# Side-chain replacements in a nanobody against a DUF3224 protein

The target was a DUF3224 domain-containing protein from Youhaiella tibetensis.

Target sequence: MRQVFLSIGRFQIPDHQPEMLDERFQVLAGRQPQELEVLEAFGPMQQAARGIVLLVDDDAFERLSQIYNSPRRTRARLVTSIKEAIMNKAKGTILHNNWDEKPYHEAPPQKSTKASIDVVFKGDLAADAKTDFLMQYPNDSLCHYSGYLLVDGTLAGRKGTFMIYEVGTWENGVASSSWEIVKGSGTGELAGISGKGSYAAEHDKTVHYEIDYTLP

Starting nanobody, numbered sequentially along the chain: QVQLVETGGGSVQAGDSLTLSCAASERISRFHIMGWYRQVPGKEREPVAALFAILNGINYADSVEGRFTISRDNAKNTMYLRMSSLKPEDTAVYYCAATKTPGDINDLDYWGQGTQVTVSS

Co-folded model of the target and the binder:
């Protein structure tokens, strides 16, 4: 566990201890409340005489040091960059198997269906999911869909289950989906998981996903 | 108007592989569902494997999963069924079928003439 000393635009070690490489002490002087809320997701924060000390792991330390040593940022850009740095990232591929789709309303060219699908995740998320989508086709070339994935497996070595809410659009053979992890849905080693994700699917190409998530 | 033509059927031994092809008279990217179905004499036609346009969805019958692979080549306007580890129970007439509308895998609009696959013990 490393401590990050953050000031506006700079990653710093306490100035009175140039030979001390004890990275457990970091001071966050002059930070705005919204920046402190985002930083609180990295780990425990402790008030000190010259600001706030944040405890982080090695990955978060590297990400925050890159952000704070980067040239020129507004405070809004800094908050956004910090949020991106503290999220764990997962990526991999998806297969949609056992597609079972049934119409429940037809008014041509419009059609509404329910699709029950088995999803296989590979990569950083190694899991199976069962999903039920409501599919709304204003015409045969356009679909708006939404549903929940009941995910069961392993995320970056952590076993458990969680739920994803998916909303997406398929138009002329190209799909685009947005994911939100349902807060409170995590079990096992994934208890407390939250986050967002997405994928894009082109005709006959491997489907790649990305998930940005946090764990308590 | 849509024409589907199957080729590649024949007689093989149990354990062999065989690849069926389905050539379409229209661009196969226009089909919402395209797949392979089979019929044993005296039985109803059953789905074997299907591709969905949305999300690259794919479906296999339980009896063929792990042994059969459905694929397509849009440039050649052709769908394939690679059948491996064939069993005598796979003996049937195999049909290519497709539809342009979303819906049930069992309700397809266009059908080929069928090709015989015979698997001997």
């Amino acid at each position: 566990m490393r401590q990050v000393f953050l000031s506006i635009g700079r990653f710093q070690i306490p100035d009175h201890q140039p030979e001390m490489l004890d990275e457990r002490f970091q001071v966050l002087a002059g930070r705005q409340p919204q920046e402190l809320e985002v930083l609180e997701a990295f780990g425990p924060m402790q008030q000190a005489a010259r600001g706030i000390v944040l405890l982080v792991d090695d990955d978060a330390f590297e990400r925050l040091s890159q952000i704070y040593n980067s040239p020129r940022r507004t405070r809004a850009r800094l908050v956004t960059s910090i949020k991106e740095a503290i999220m764990n990232k997962a990526k991999g591929t998806i297969l949609h198997n056992n597609w079972d789709e049934k119409p429940y309303h037809e008014a041509p060219p419009q059609k509404s269906t329910k699709a029950s699908i088995d999803v296989v995740f590979k990569g950083d998320l190694a899991a199976d999911a069962k999903t039920d989508f409501l599919m709304q086709y204003p015409n045969d070339s356009l679909c708006h869909y939404s549903g929940y994935l009941l995910v069961d497996g392993t995320l970056a070595g952590r076993k458990g289950t969680f739920m994803i809410y998916e909303v997406g659009t398929w138009e002329n053979g190209v799909a685009s989906s947005s994911w939100e992890i349902v807060k409170g849905s995590g079990t096992g080693e994934l208890a407390g998981i939250s986050g967002k994700g997405s994928y894009a699917a082109e005709h006959d190409k491997t489907v790649h996903y990305e998930i940005d998530y946090t764990l308590p | 108007q849509v024409q589907l033509v199957e080729t590649g059927g024949g007689s093989v031994q149990a354990g062999d592989s065989l690849t069926l092809s389905c050539a379409a008279s229209e661009r196969i990217s226009r089909f919402h569902i395209m797949g392979w179905y089979r019929q044993v004499p005296g039985k109803e036609r059953e789905p074997v494997a299907a591709l969905f346009a949305i999300l690259n969805g794919i479906n296999y019958a339980d009896s063929v999963e792990g042994r059969f692979t459905i694929s397509r080549d849009n440039a050649k306007n052709t769908m394939y069924l690679r059948m491996s580890s064939l069993k005598p129970e796979d003996t049937a007439v195999y049909y290519c079928a497709a539809t342009k509308t979303p819906g049930d895998i069992n309700d397809l609009d266009y059908w080929g003439q069928g090709t015989q696959v015979t698997v001997s013990s």

All structures and binding effects described here were computed, not measured.

## 1. N59L and G103P

The binder's Asn59, in CDR2, lay against target Asn98 and hydrogen-bonded to the Trp99 backbone, while its CDR3 Gly103 grazed target Glu101 and Pro103. The predicted outcome of N59L with G103P was a large loss of binding. Leucine gave up the hydrogen bond, proline added no contact, and the nanobody shifted. Either the missing bond or a stiffened CDR3 could have been responsible.

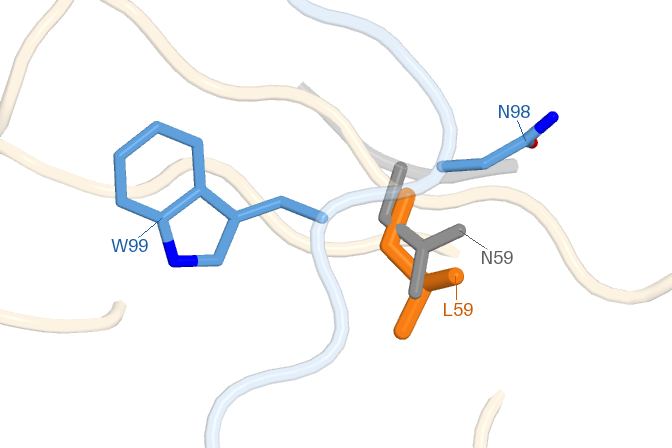
N59L beside target Asn98 and Trp99, with the old side chain gray, the new one orange and target residues blue. Here and below, any dashes link polar atoms that lie close in one sampled model; the text follows the consensus of the predictions, so the two can differ.

## 2. S29N and I54S

In CDR1, Ser29 brushed target His203; in CDR2, Ile54 nestled among target Trp99, Met135, Cys143, Tyr145 and Trp170. The S29N/I54S variant showed much poorer predicted binding. It could not be placed reliably on the target. Serine probably left that hydrophobic patch uncovered, although neither replacement was tested alone.

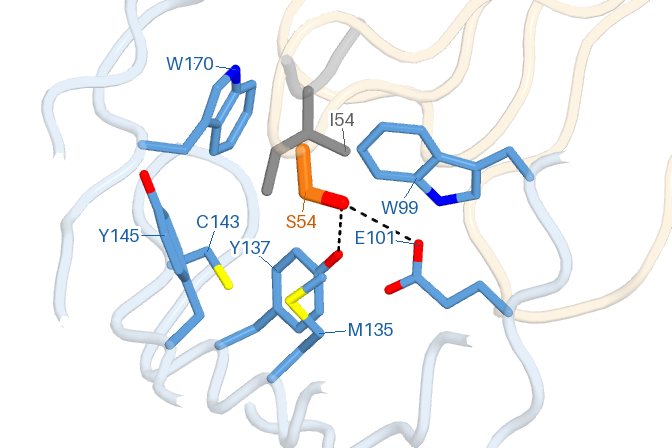
I54S amid target Trp99, Met135, Tyr145 and Trp170.

## 3. A53S and G57A

Within CDR2, Ala53 rested on target Trp170, and Gly57 skimmed target His96 and Trp99. The A53S/G57A form was predicted to perform about on a par with the current lead, still the starting nanobody, and was not kept. Ser53 added a backbone hydrogen bond to Trp170 and Ala57 made closer contact, but binder Ile54 lost target Cys143 and Tyr145. Gains and losses may have cancelled.

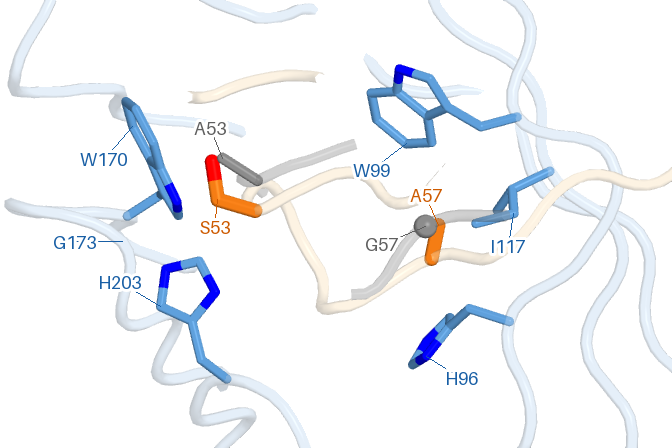
A53S and G57A near target His96, Trp99 and Trp170.

## 4. T101Y

The replacement T101Y enlarged a CDR3 residue that leaned on target Asp140. The computed result was a decline in binding. Tyrosine touched target Lys111 and Asp140 and hydrogen-bonded to the Pro109 backbone, while binder Asp104 lost its packing against target Lys102. Accommodating the ring may have cost more than the new contacts returned.

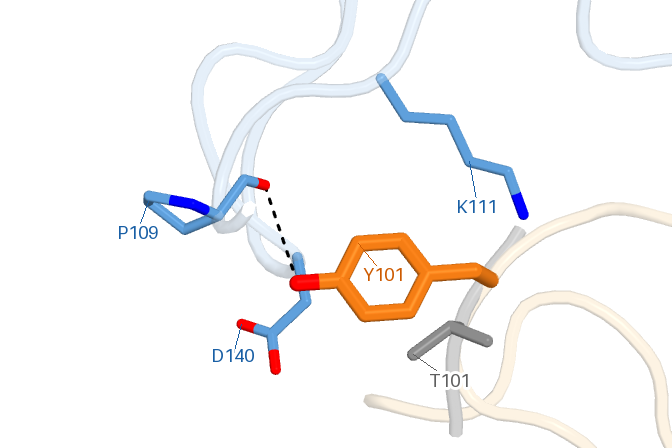
T101Y with target Pro109, Lys111 and Asp140.

## 5. N56S

Asn56 of CDR2 hydrogen-bonded to the target backbone at Glu202, Asp204 and Lys205. For N56S, the predicted change in binding was a decrease. Serine made only glancing contacts, probably because it was too short to reach the backbone groups that the amide had bridged.

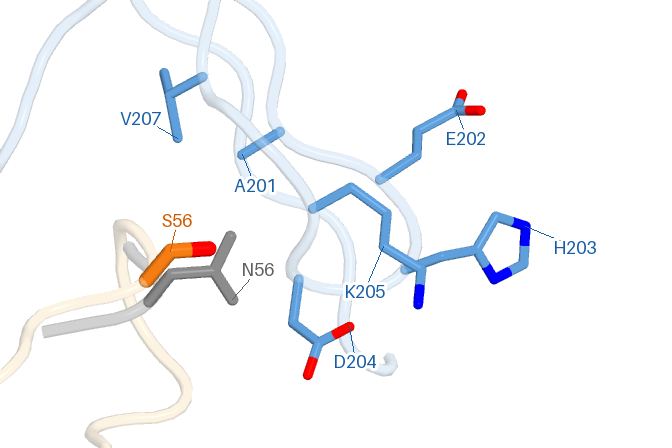
N56S beside target Glu202, Asp204 and Lys205.

## 6. L55K and G57R

Leu55 of CDR2 sat among target His96, Trp99, Tyr145 and Tyr199, and binder Gly57 lightly touched the first two. Compared with the current lead, the L55K/G57R candidate was expected to bind far more weakly. No dependable pose emerged, suggesting that this aromatic site could not house one or both of the long, charged side chains.

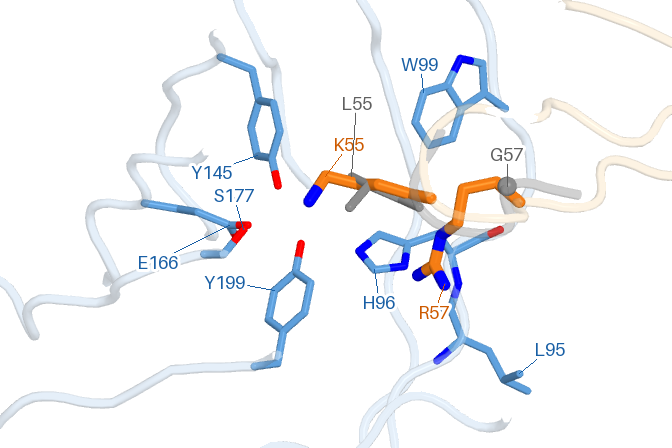
L55K and G57R laid onto the earlier pose, near target His96, Trp99 and Tyr199.

## 7. I54Q and G103Y

Binder Ile54 covered the hydrophobic patch around target Trp99 and Trp170, whereas binder Gly103 scarcely met the target. Together, I54Q and G103Y brought a large predicted loss of binding. The binding geometry was uncertain. Glutamine's polar amide likely suited the patch poorly, though the tyrosine could also have disturbed CDR3.

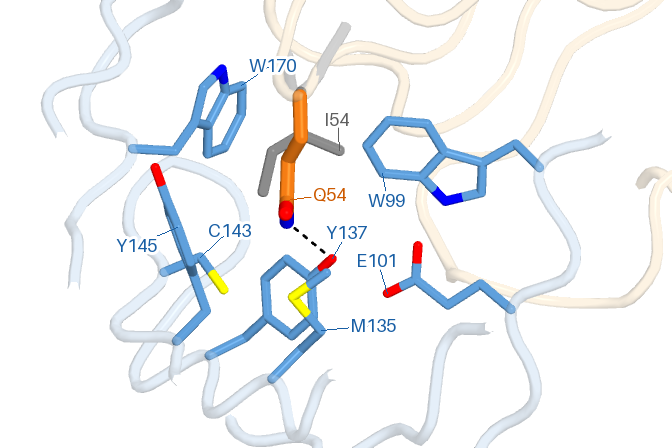
I54Q among target Trp99, Met135 and Trp170.

## 8. L55Y and I105K

Binder Leu55 occupied the site lined by target His96 and Tyr199, while Ile105 of CDR3 had no lasting target contact. The L55Y/I105K variant showed far poorer modelled binding. With no trustworthy pose, the cause stayed open: tyrosine may have crowded the site, or lysine may have unsettled CDR3.

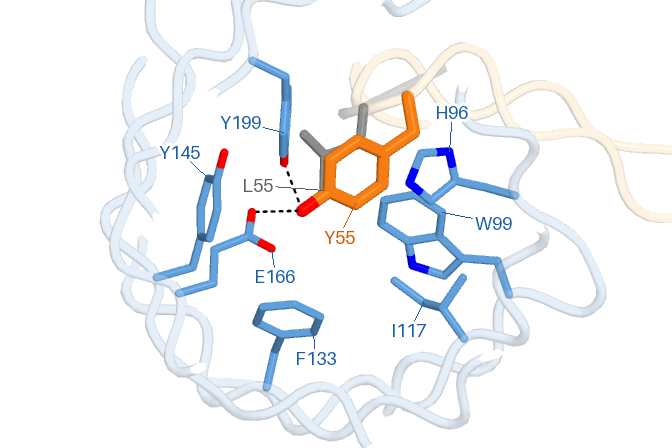
L55Y with target His96, Trp99, Tyr145 and Tyr199.

## 9. G57R

Here binder Gly57, at the edge of target His96 and Trp99, was replaced alone. The G57R form was predicted to perform far worse than the current lead. It found no convincing pose, probably because a space that admitted alanine could not take arginine. This replacement would have sufficed to explain candidate 6, leaving the effect of L55K unknown.

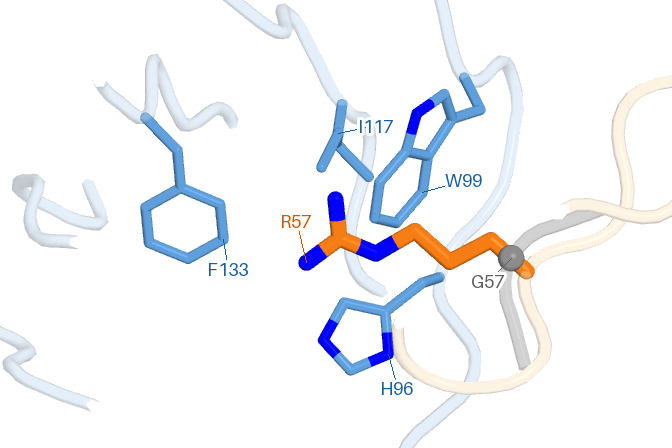
G57R laid onto the earlier pose, beside target His96 and Trp99.

## 10. I54Y and P102H

I54Y altered the binder's contact with the hydrophobic patch, and P102H removed a CDR3 proline that lay against target Tyr137 and Asp140 and hydrogen-bonded through its backbone to Lys111. Predicted binding declined steeply. The complex could not be modelled with confidence, and disrupting two contact points at once may have been too much.

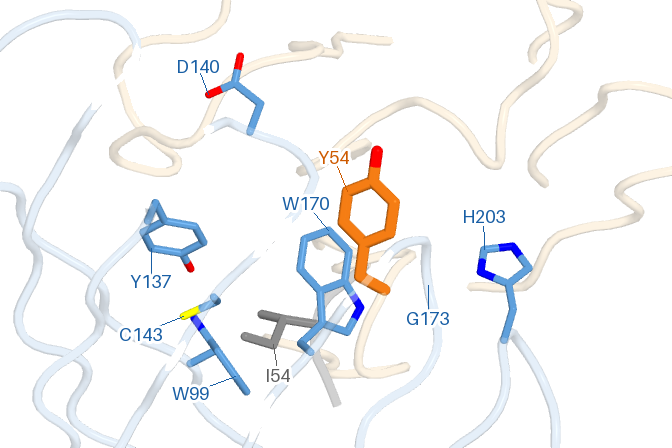
I54Y laid onto the earlier pose, near target Trp99, Tyr137 and Trp170.

## 11. S29L and T101S

Binder Ser29 only just reached target His203, and binder Thr101 rested against target Asp140. For S29L with T101S, the computed change in binding was an increase, and this candidate became the current lead. Leu29 now lay against the histidine, while Ser101 hydrogen-bonded to the aspartate. Leucine's longer reach, a better-placed hydroxyl or both could have helped.

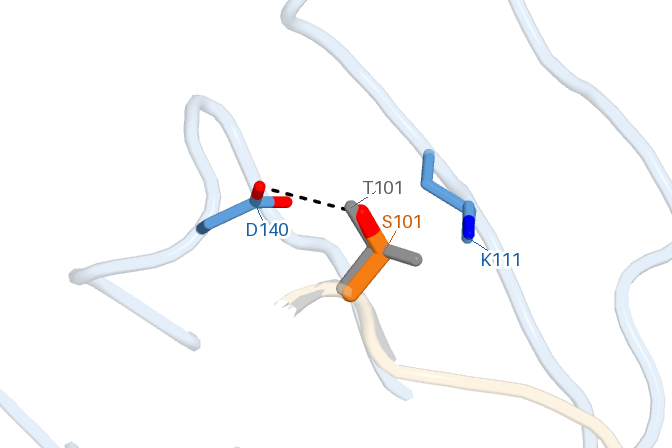
T101S beside target Lys111 and Asp140.

## 12. K100H and D104W

In CDR3, Lys100 grazed target Asp140, and Asp104 formed a salt bridge with target Lys102. Relative to the current lead, the K100H/D104W variant was predicted to bind much more weakly. His100 remained peripheral, and Trp104 touched target Lys102 and Pro103 without offering a negative charge. The lost salt bridge was the likelier cause, though it was not isolated.

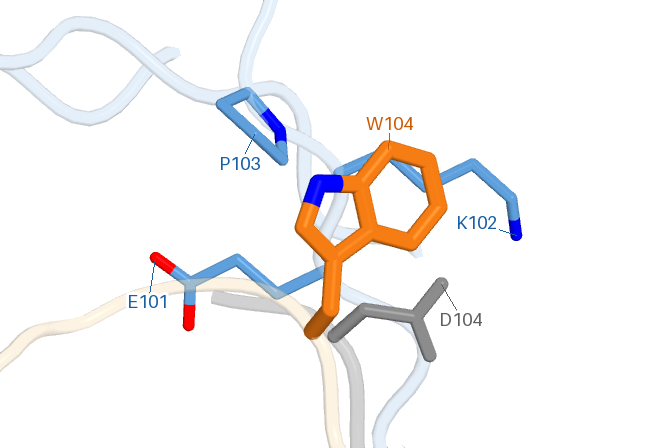
D104W with target Glu101, Lys102 and Pro103.

## 13. F52N and N56G

In CDR2, Phe52 pressed against target Trp99, and Asn56 held the target backbone around Asp204. The modelled outcome of F52N with N56G was a severe loss of binding. No reliable pose remained, plausibly because an aromatic contact and a hydrogen-bonding amide had been removed together.

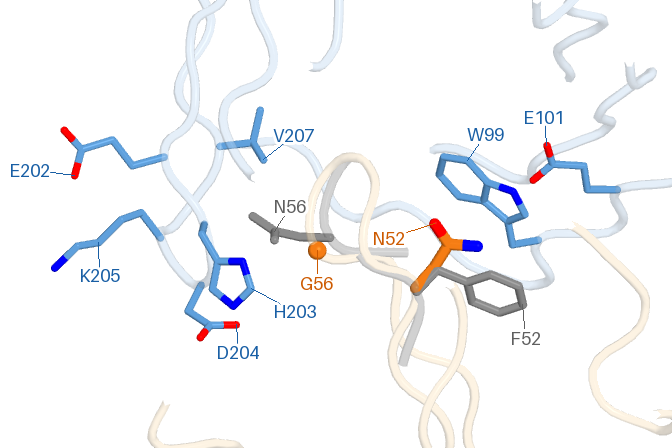
F52N and N56G near target Trp99, Asp204 and Lys205.

## 14. F52R

Binder Phe52, the neighbour of target Trp99, was next replaced alone. The F52R variant showed better predicted binding and became the current lead, retaining S29L and T101S. Arginine kept the Trp99 contact, hydrogen-bonded to that residue's backbone and formed a salt bridge with target Glu101. Its long stem apparently stood in for the ring while its charged tip added polar partners. Nearby, binder Ile54 gained target Tyr137 but lost Met135, Cys143 and Tyr145.

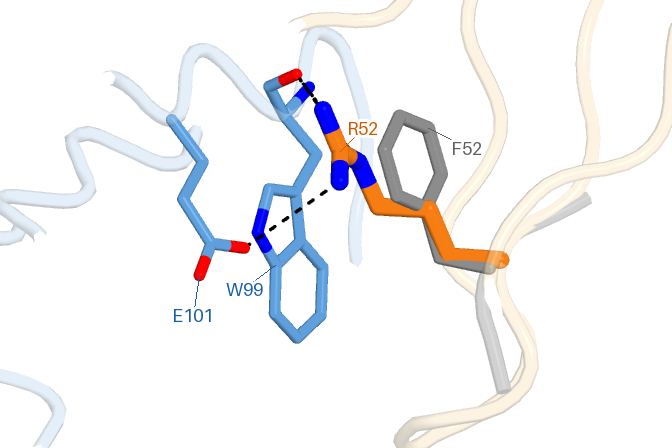
F52R beside target Trp99 and Glu101.

## 15. A53N and N106R

Binder Ala53 now only brushed target Trp170 and His203, and Asn106 of CDR3 had no consistent partner. The A53N/N106R form performed about as well as the current lead in the predictions and was set aside. Asn53 settled against Trp170, seemingly to little effect, and Arg106 made no steady contact.

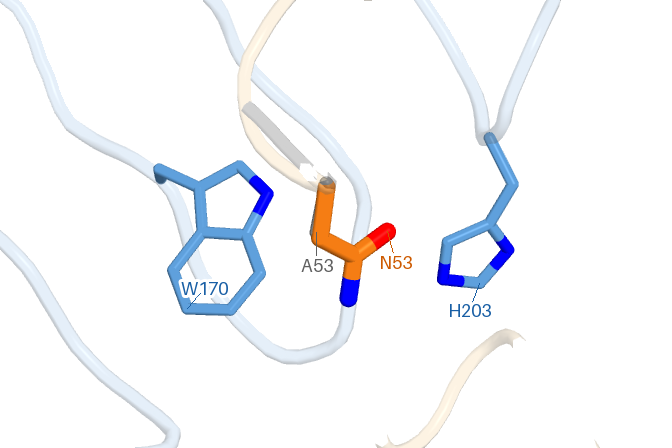
A53N with target Trp170 and His203.

## 16. L55I and S101P

L55I reshaped a binder side chain now contacting target His96, Trp99, Ala175, Tyr199 and Val207, while S101P replaced a serine by then only loosely touching target Lys111 and Asp140. The result was a sharp decline in predicted binding. No pose could be trusted. Isoleucine's branching near the backbone may have fitted badly, or proline may have distorted CDR3.

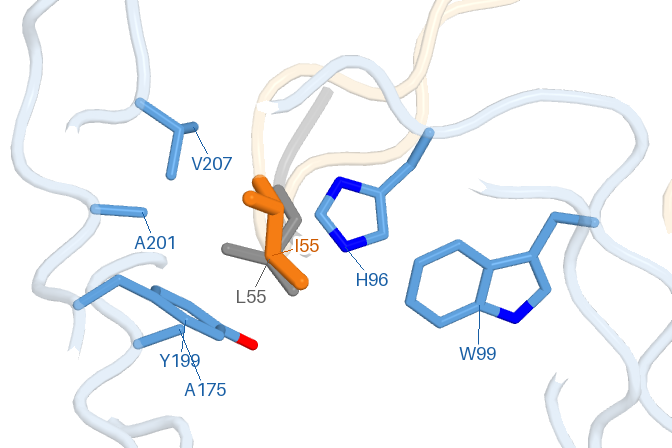
L55I among target His96, Trp99, Tyr199 and Val207.

## 17. I54Y

In the current lead, Ile54 touched target Trp99, Tyr137 and Trp170. With I54Y alone, computed binding decreased. Tyrosine kept both tryptophans and reached target Met135, but both it and binder His32 lost their packing against Tyr137. Its hydroxyl may have been awkward to accommodate in these largely nonpolar surroundings.

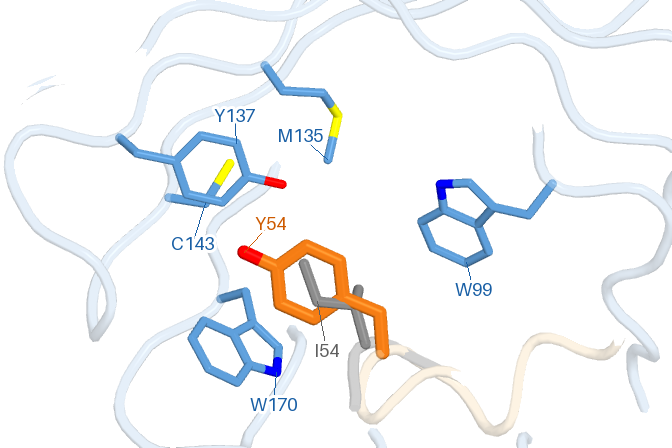
I54Y with target Trp99, Met135, Tyr137 and Trp170.

## 18. A53N and I54F

Binder Ala53 skimmed target Trp170 and His203, while neighbouring Ile54 met target Trp99, Tyr137 and Trp170. The A53N/I54F candidate was predicted to bind more tightly than the current lead, and both replacements were kept. Phe54 retained isoleucine's partners and added target Met135, Cys143 and Tyr145, whereas Asn53 hardly engaged. A ring without a hydroxyl probably filled the patch better, although I54F was never tested alone.

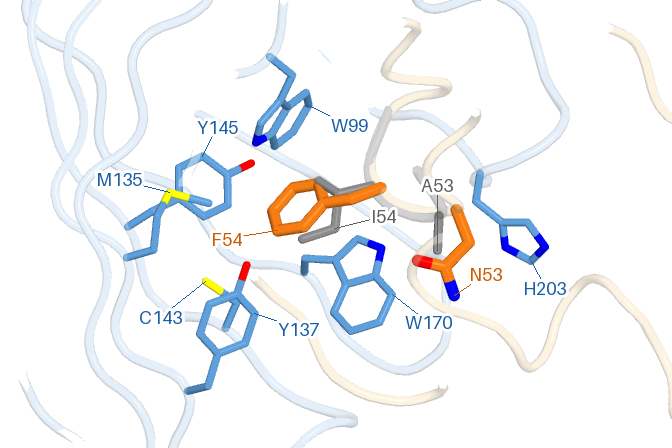
A53N and I54F near target Trp99, Met135, Tyr145, Trp170 and His203.

## The resulting nanobody

The best design carried S29L, F52R, A53N, I54F and T101S. It was predicted to bind far better than the starting nanobody, through a confidently modelled interface.

Final sequence: QVQLVETGGGSVQAGDSLTLSCAASERILRFHIMGWYRQVPGKEREPVAALRNFLNGINYADSVEGRFTISRDNAKNTMYLRMSSLKPEDTAVYYCAATKSPGDINDLDYWGQGTQVTVSS

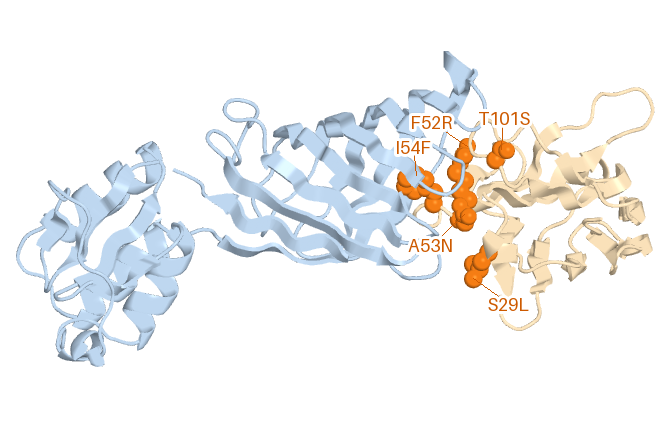
The final complex, with the target pale blue, the binder pale orange and side chains that differ from the start as orange spheres.

## What this target wants from a binder

The predictions favored an interface carried by CDR2. Binder position 54 suited a hydrophobic side chain, with phenylalanine covering the patch around target Trp99 and Trp170, and position 52 suited arginine, which reached both Trp99 and Glu101. Binder Leu55 was best left in its aromatic site, as were Asn56 and Asn59 with their hydrogen bonds to the target backbone.

Around that core, the favored binder had Leu29 against target His203, a small Ser101 and Pro102 beside target Asp140, and an acidic Asp104 facing target Lys102. Much of this evidence came from paired replacements.

Single replacements argued against tyrosine at binder positions 54 and 101, the shorter serine at 56 and arginine at 57. Less directly, the predictions also disfavored serine or glutamine at 54, any tested substitute for Leu55, and giving up the charge at 104.